# Editing a Minibinder Against a Bacterial Acetyltransferase

The target was an acetyltransferase from the Terrabacteria group, or possibly one domain of it: MNSPKQDVELQIVYEEHEEDYKAICDRLYNYNVRETKGLLKKPGKSINLFLRDMEGQAVGGIFCATYCETLYIDNFWIDEEYRNYGSGKSLLLQAESIASSMGCKLAHTSTFSYQAPEFYQKMGYEVFGVIDEYPEGIVQYFLKKRL

The starting design was a minibinder of 92 residues: SDLEEAFKLFDTVPNPEFREALKEHAQIADAYSPKEARAKIKAELEKMSHEEKEELLATAQKALGQTDNSGVQDFLIFLIVIIINVLKEEAQ

Modelled complex:
Amino acid sequence: MNSPKQDVELQIVYEEHEEDYKAICDRLYNYNVRETKGLLKKPGKSINLFLRDMEGQAVGGIFCATYCETLYIDNFWIDEEYRNYGSGKSLLLQAESIASSMGCKLAHTSTFSYQAPEFYQKMGYEVFGVIDEYPEGIVQYFLKKRL
Amino acid sequence: SDLEEAFKLFDTVPNPEFREALKEHAQIADAYSPKEARAKIKAELEKMSHEEKEELLATAQKALGQTDNSGVQDFLIFLIVIIINVLKEEAQ
Repeated sequence: MNSPKQDVELQIVYEEHEEDYKAICDRLYNYNVRETKGLLKKPGKSINLFLRDMEGQAVGGIFCATYCETLYIDNFWIDEEYRNYGSGKSLLLQAESIASSMGCKLAHTSTFSYQAPEFYQKMGYEVFGVIDEYPEGIVQYFLKKRL
Repeated sequence: SDLEEAFKLFDTVPNPEFREALKEHAQIADAYSPKEARAKIKAELEKMSHEEKEELLATAQKALGQTDNSGVQDFLIFLIVIIINVLKEEAQ
């Protein structure tokens, strides 16, 4: 940005180009590392915890990643017949504990109004943002918790 | 290797019994499929007292915070979850 090329002609194209896509994304990554003096150099760590029945079948899970001392909860699901056993609380608490052991200070997620926003609030998460422009009155809540 | 990096980390663990237990569990996790390793590690954990398992859990959690190596982190998370499950079964 501080030293642009002079008098170049550029084209905007719609295409799929995996190699160039990766190269551009890598340039952004390198910029992020430089601007944060290495804070963003560490790759994020996936924390994927499964809930399995006695036959080994997956009946739920929580799928998270760490980044910049935060835990992002991406997907969290338990089959409906297994929800009254405290398993959701156990999965969330274990993910938070592992992240805290890794130095995370914050956990955050989003959820839709038709899912279980009250579950996160009972677990100590607070709403810090809302998108309410979805069809059919659906609302998206953004939640965070200090670890 | 990830196993070599794990051993370097575990050499910093003061309690020699926990140090050797962590190394043994890492060797099991390295040598067997995840399903087989989980069963073998669970069997070894069941030989420890409840209090020893709680101390090993705390030791593994501390070690997890002391490494940036992804493979060592994977092992420690794998182990931590097994220990927690065994402790919960004992509380039944």

The site lay along a target helix bearing Gln94, Ile98, Ser101 and Met102, with the target's Lys42 and Lys45 nearby. On binder helix 4, Leu64 rested against target Ser101 and Met102, and Gly65 formed a backbone-to-backbone hydrogen bond with that serine. In the following loop, Asp68 made a salt bridge with target Lys42. On binder helix 5, Ser70, Gln73 and Asp74 gathered around target Lys45, Ile77 met target Ile98, and Ile84 met target Gln94.

All structures and outcomes here were computed, and none was tested by experiment. Each step was compared with the reference, the best design up to that point, beginning with the starting design. Residues belong to the binder unless identified as the target's.

Step 1. With glutamine 73 changed to isoleucine, isoleucine 77 to threonine and lysine 88 to glutamate, the variant was predicted to be a much weaker binder. It could not be placed reliably on the target and was discarded. Gln73 had lain against target Lys45 and Met102, and Ile77 against target Ile98. A smaller, more polar threonine may have covered that isoleucine poorly, although its effect was not isolated.

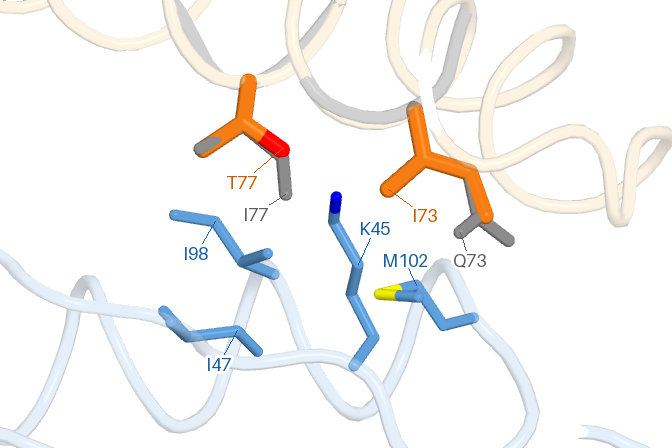
Isoleucine 77 to threonine and glutamine 73 to isoleucine, overlaid on the reference pose, with old side chains gray, new ones orange and target Lys45, Ile98 and Met102 blue. These views use one predicted model apiece and draw its polar contacts as dashes; the text counts only contacts that most of the models share.

Step 2. After the edits glutamine 61 to tyrosine and glutamine 73 to tyrosine, predicted engagement of the target waned sharply, and the reference stood. Gln61 had only grazed target Ser97 and Ser101, whereas Gln73 had fitted against target Lys45 and Met102. Rigid rings may have been hard to accommodate there, but no dependable complex emerged to show it.

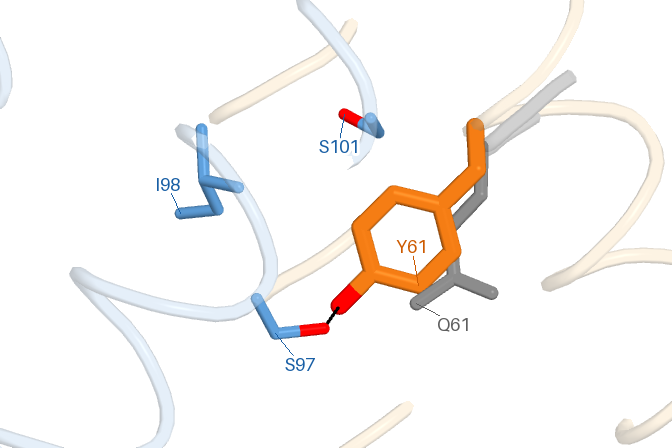
Glutamine 61 to tyrosine, beside target Ser97, Ile98 and Ser101.

Step 3. The variant carrying glycine 65 to serine and isoleucine 77 to aspartate showed a large loss in computed affinity and was dropped. Its position on the target was uncertain. Aspartate would have brought a charge against the nonpolar target Ile98, which is usually costly, while serine might have disturbed the backbone bond to target Ser101.

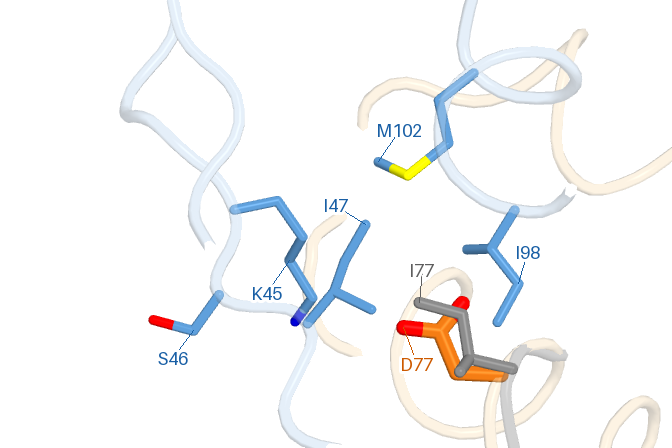
Isoleucine 77 to aspartate, overlaid on the reference pose near target Lys45, Ile47 and Ile98.

Step 4. With leucine 64 to alanine and aspartate 74 to serine included, the binder was expected to fall far short of the reference, which was kept. No convincing complex formed. Alanine lacked leucine's reach toward target Ser101 and Met102, and neutral serine could not replace the salt bridge to target Lys45. Either loss could have been responsible.

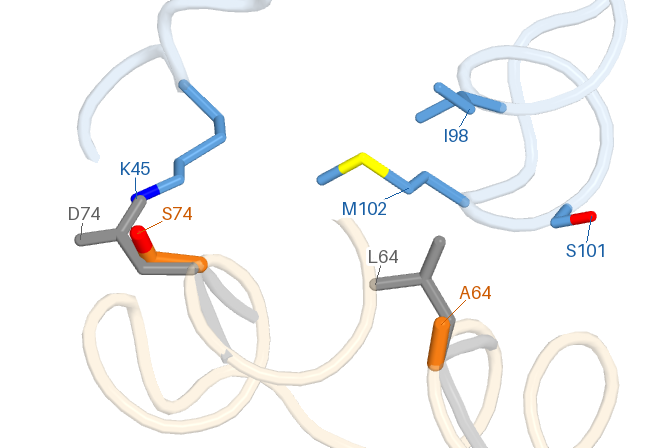
Leucine 64 to alanine and aspartate 74 to serine, overlaid on the reference pose near target Lys45, Ser101 and Met102.

Step 5. Changing leucine 64 to asparagine, serine 70 to tyrosine and lysine 88 to serine gave a far weaker predicted binder, which had no settled orientation and was set aside. Polar asparagine was probably a poor partner for target Met102, and tyrosine could hardly have held its hydroxyl where Ser70 had bonded to target Lys45.

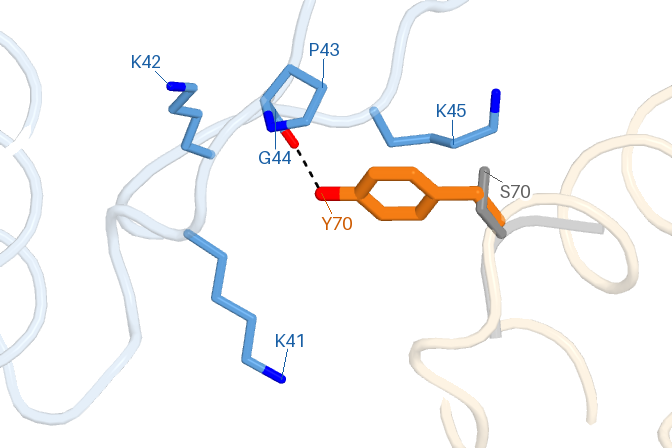
Serine 70 to tyrosine, beside the target stretch from Lys41 to Lys45.

Step 6. Following alanine 21 to leucine, glycine 65 to serine and glutamine 66 to glutamate, modelled engagement persisted essentially unchanged, and the reference stayed. Positions 21 and 66 had no lasting target contact before or after. Ser65 only brushed target Ser101, without glycine's backbone bond, so that bond appeared dispensable here. This made Asp77 the likelier cause of the loss in step 3.

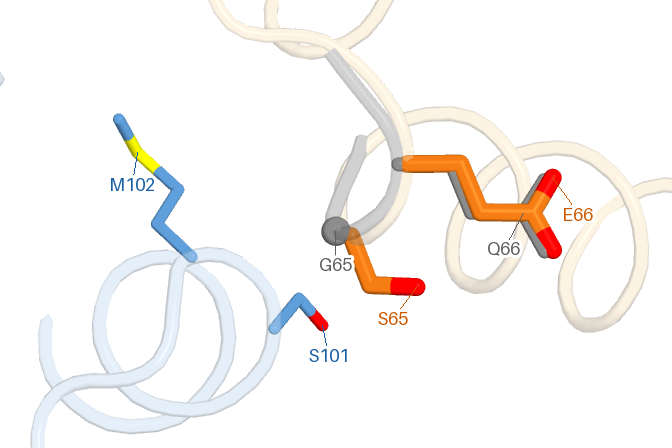
Glycine 65 to serine and glutamine 66 to glutamate, with target Ser101 and Met102.

Step 7. The variant with serine 70 to aspartate and isoleucine 84 to tryptophan showed a gain in predicted affinity and became the reference. Asp70 kept the backbone hydrogen bond to target Lys45 and replaced serine's other hydrogen bond with a salt bridge, joining Asp74 around the positive charge. Trp84 lay against target Gln94, as isoleucine had. The added charge, the broader side chain or both may have helped.

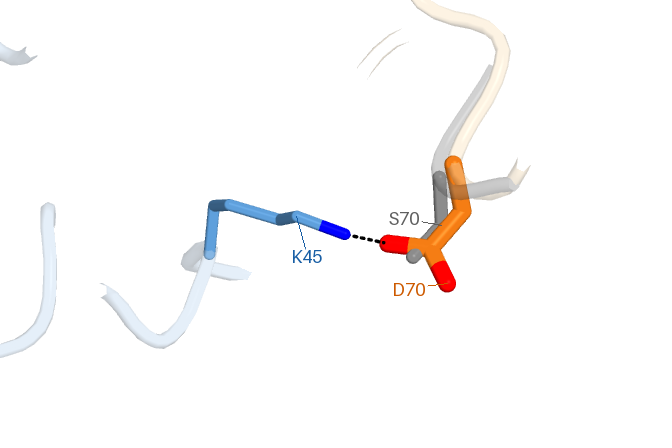
Serine 70 to aspartate, with target Lys45.

Step 8. With aspartate 68 to alanine, aspartate 74 to proline and lysine 88 to leucine included, the binder was predicted to underperform the reference badly. It could not be positioned with confidence and was rejected. In this reference Asp68 had no persistent contact, and Lys88 only skimmed target Ser90. Suspicion therefore fell on proline, which removed the charge paired with target Lys45 and could have distorted helix 5.

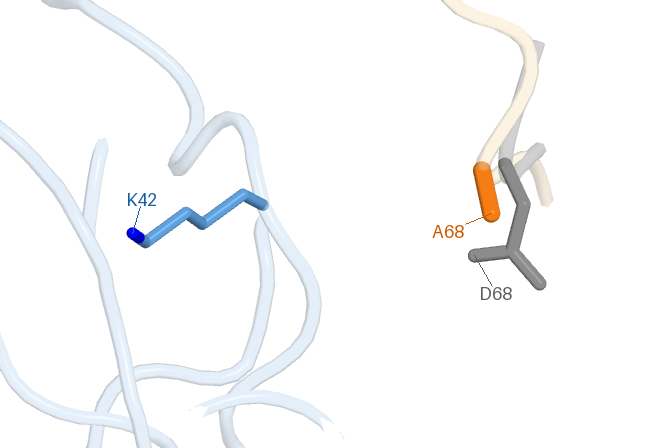
Aspartate 68 to alanine, with target Lys42.

Step 9. Changing glutamate 24 to lysine, tryptophan 84 to serine and lysine 88 to glutamate produced a stronger predicted binder, and all three edits were carried forward. Ser84 hydrogen-bonded to target Gln94, where tryptophan had simply rested against it. Glu88, like lysine, scarcely reached target Ser90, position 24 stayed out of contact, and Gln73 lost touch with target Met102. The new bond or the redistributed charge may have contributed.

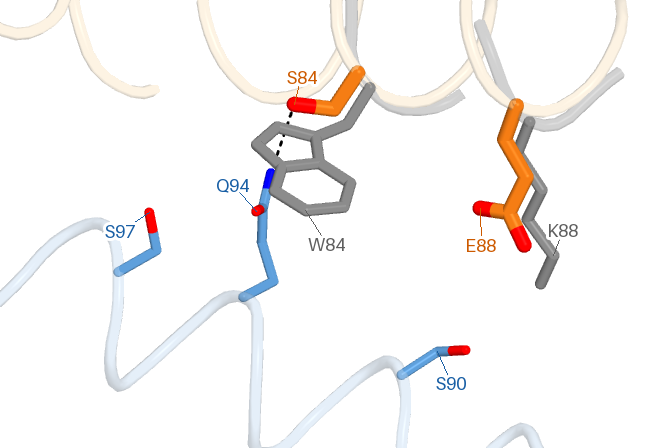
Tryptophan 84 to serine and lysine 88 to glutamate, with target Ser90, Gln94 and Ser97.

Step 10. After glutamine 61 to threonine, glutamine 73 to leucine and serine 84 to arginine, computed engagement fell steeply, and the edits were dropped. Leu73 reached target Met102, and Arg84 lay along target Gln94 and bonded to target Ser97. However, Thr61 lacked glutamine's hydrogen bond to that serine, and the backbone bonds from Gly65 to target Ser101 and Asp70 to target Lys45 disappeared. The binder may have shifted at the expense of its wider fit.

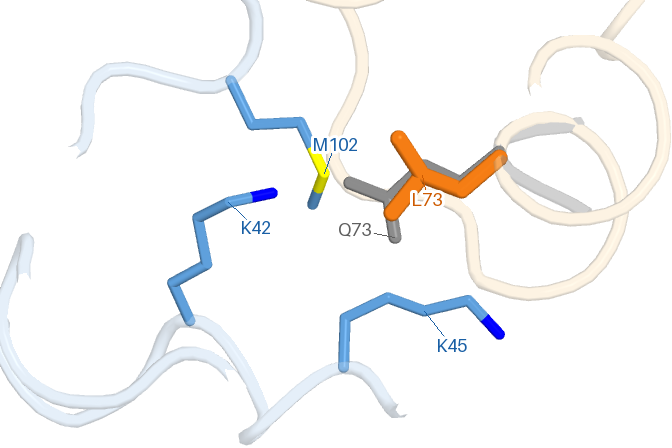
Glutamine 73 to leucine, with target Lys42, Lys45 and Met102.

Step 11. The variant combining glycine 65 to tyrosine, aspartate 68 to glutamine and valine 81 to threonine showed a large loss in modelled affinity and was not kept. Tyr65 retained the backbone bond and leaned on target Ser101 and Gly103. Asn85 took over from Ser84 in bonding to target Gln94, and Glu88 bonded to target Ser90. These additions were perhaps outweighed by losing Asp68's salt bridge to target Lys42, present in this reference, or by placing polar Thr81 near target Leu49 and Ile98.

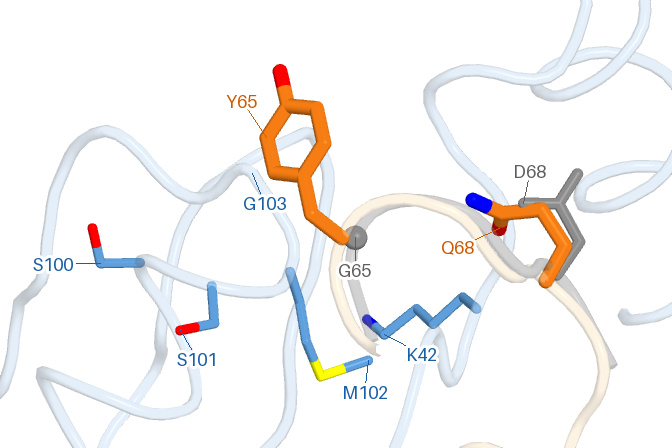
Glycine 65 to tyrosine and aspartate 68 to glutamine, with target Lys42, Ser101 and Gly103.

Step 12. With aspartate 68 to alanine, glutamine 73 to glycine and valine 81 to phenylalanine included, the binder was expected to trail the reference by far. It gave no trustworthy complex and was discarded. The first two edits removed side chains that had met target Lys42 and Lys45. Phenylalanine may also have crowded target Leu49, Gln94 and Ile98, which valine had touched only lightly.

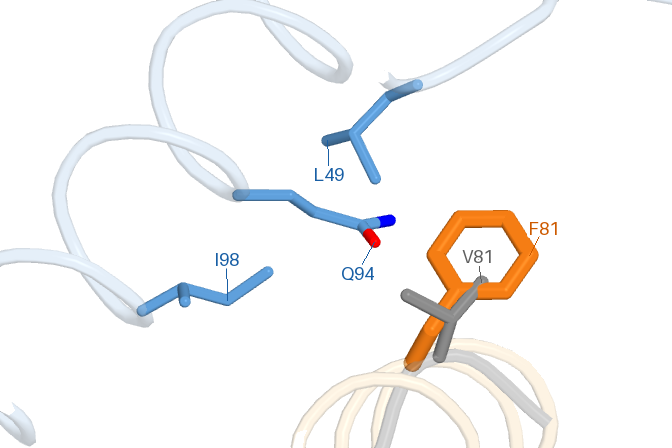
Valine 81 to phenylalanine, with target Leu49, Gln94 and Ile98.

Step 13. Changing glutamate 51 to lysine, glutamine 61 to lysine and serine 84 to threonine gave a binder predicted to be about as effective as the reference, which was retained. Lys61 preserved the hydrogen bond to target Ser97 and lay against target Ser101, suggesting that another long polar side chain could serve there. Thr84 met target Gln94 without serine's hydrogen bond, and position 51 remained out of contact.

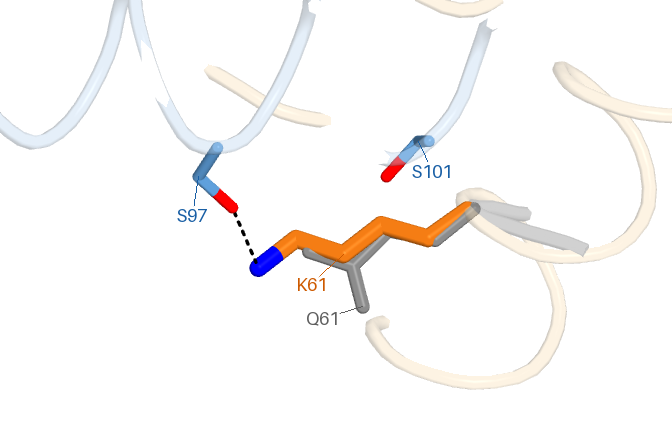
Glutamine 61 to lysine, with target Ser97 and Ser101.

Step 14. Following aspartate 70 to glutamate, aspartate 74 to glutamate and isoleucine 77 to tyrosine, predicted engagement waned greatly. No reliable arrangement was found, and the reference stood. Since the charges were conserved, shape was the likelier problem: longer acids may have overshot target Lys45, or tyrosine may have fitted poorly against target Ile98.

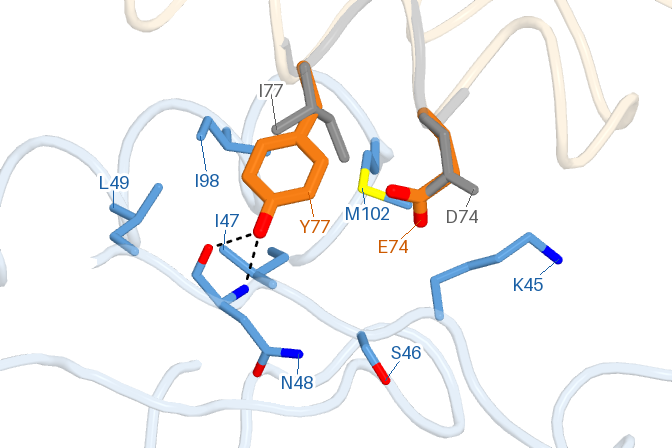
Isoleucine 77 to tyrosine and aspartate 74 to glutamate, with target Lys45, Ile47, Leu49 and Ile98.

Step 15. The variant with glycine 65 to glutamine and valine 81 to leucine showed a large drop in computed affinity and was rejected. Leu81 made fuller contact with target Gln94 and Ile98 than valine had. Yet Gln65 met target Ser101 without the backbone bond, and Gln61 lost its bond to target Ser97. The added bulk may have propped helix 4 away from the target.

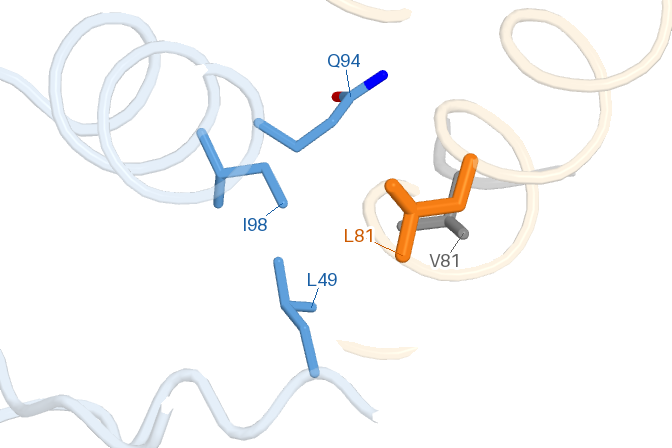
Valine 81 to leucine, with target Leu49, Gln94 and Ile98.

Step 16. With aspartate 74 to glutamine and isoleucine 77 to tryptophan included, the binder was predicted to do far worse than the reference and was set aside. Its placement was unresolved. Glutamine could not supply a salt bridge to target Lys45, and tryptophan, though hydrophobic, may have been too large for the space beside target Ile98.

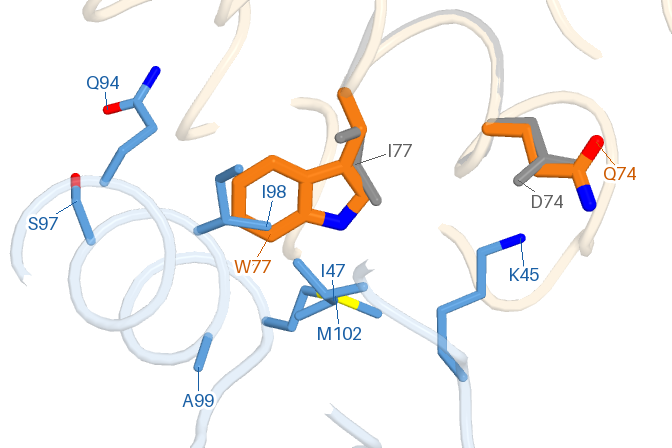
Isoleucine 77 to tryptophan and aspartate 74 to glutamine, overlaid on the reference pose near target Lys45, Ile98 and Met102.

Step 17. Changing alanine 26 to valine, glutamate 55 to glutamine and serine 84 to tryptophan yielded a stronger predicted binder, which became the reference. Positions 26 and 55 had no regular target contact. Trp84 spread across target Leu93, Gln94 and Ser97, while Asn85 gained a hydrogen bond to target Gln94 and Glu88 to target Ser90. Because removing tryptophan had accompanied a predicted gain in step 9, its value may have depended on neighbors such as Glu88, or the accompanying edits may have mattered more.

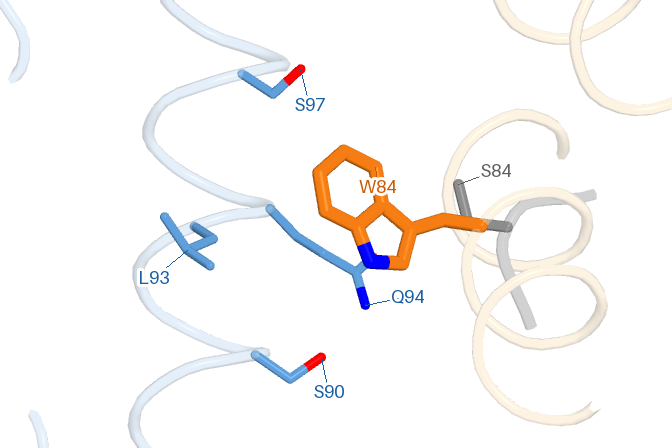
Serine 84 to tryptophan, with target Ser90, Leu93, Gln94 and Ser97.

Step 18. After glutamine 61 to leucine, leucine 64 to lysine and aspartate 68 to phenylalanine, modelled engagement declined severely. The variant had no clear seat on the target and was dropped. Leu61 could not reproduce the hydrogen bond to target Ser97, and Lys64 would have put a charge beside target Met102. Asp68 had no stable contact in this reference, making the other edits likelier causes.

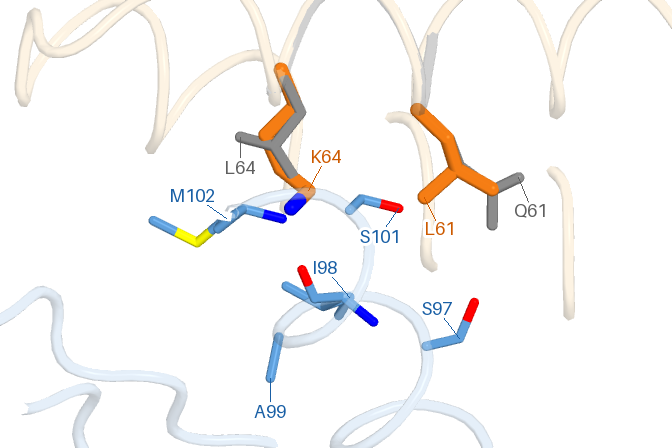
Leucine 64 to lysine and glutamine 61 to leucine, overlaid on the reference pose near target Ser97, Ser101 and Met102.

Step 19. The variant carrying glutamate 51 to lysine and asparagine 69 to tyrosine showed a loss in predicted affinity and was not adopted. Neither position consistently touched the target before or after, yet Trp84 lost contact with target Leu93, and Asn85 lost its bond to target Gln94. The contacts did not explain how the edits acted at that distance.

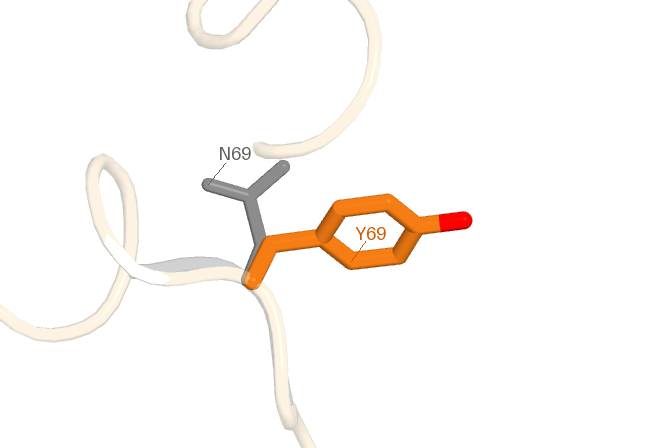
Asparagine 69 to tyrosine, with no target residue near enough to be drawn.

The best design came from step 17 and was predicted to bind far better than the start: SDLEEAFKLFDTVPNPEFREALKKHVQIADAYSPKEARAKIKAELEKMSHEEKEQLLATAQKALGQTDNDGVQDFLIFLIVIIWNVLEEEAQ

Its confidently modelled interface included three edits: serine 70 to aspartate, isoleucine 84 to tryptophan and lysine 88 to glutamate. Outside the interface it carried glutamate 24 to lysine, alanine 26 to valine and glutamate 55 to glutamine.

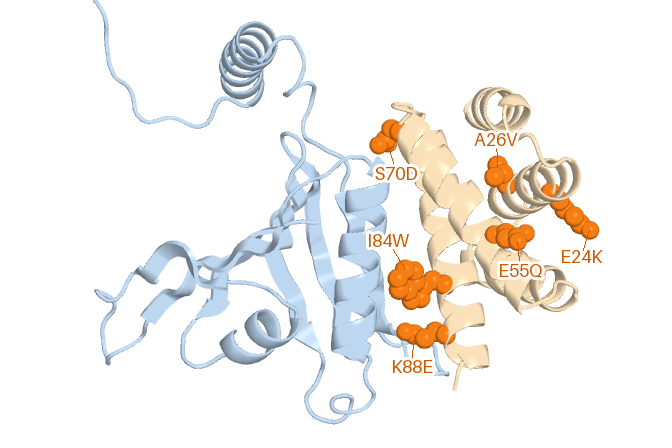
The final complex, with the target pale blue, the binder pale orange and side chains that differ from the start as orange spheres.

No edit was tried alone, so the target's preferences had to be inferred. The predictions favored a nonpolar center, with Leu64 against target Ser101 and Met102 and Ile77 against target Ile98. At one end, they favored short acids at positions 70 and 74, paired with target Lys45. At the other, they favored tryptophan at 84 across target Leu93, Gln94 and Ser97, with Asn85 and Glu88 bonding to target Gln94 and Ser90, although serine and threonine also served at 84. Position 61 suited a long hydrogen-bonding side chain, glutamine or lysine, directed at target Ser97.

The predictions disfavored variants that put polar or aromatic residues at 77, made 64 small or polar, or replaced Asp74 or Gln73. They also favored keeping valine at 81 and glycine or serine at 65, where extra bulk accompanied much weaker predicted binding even when it added contacts.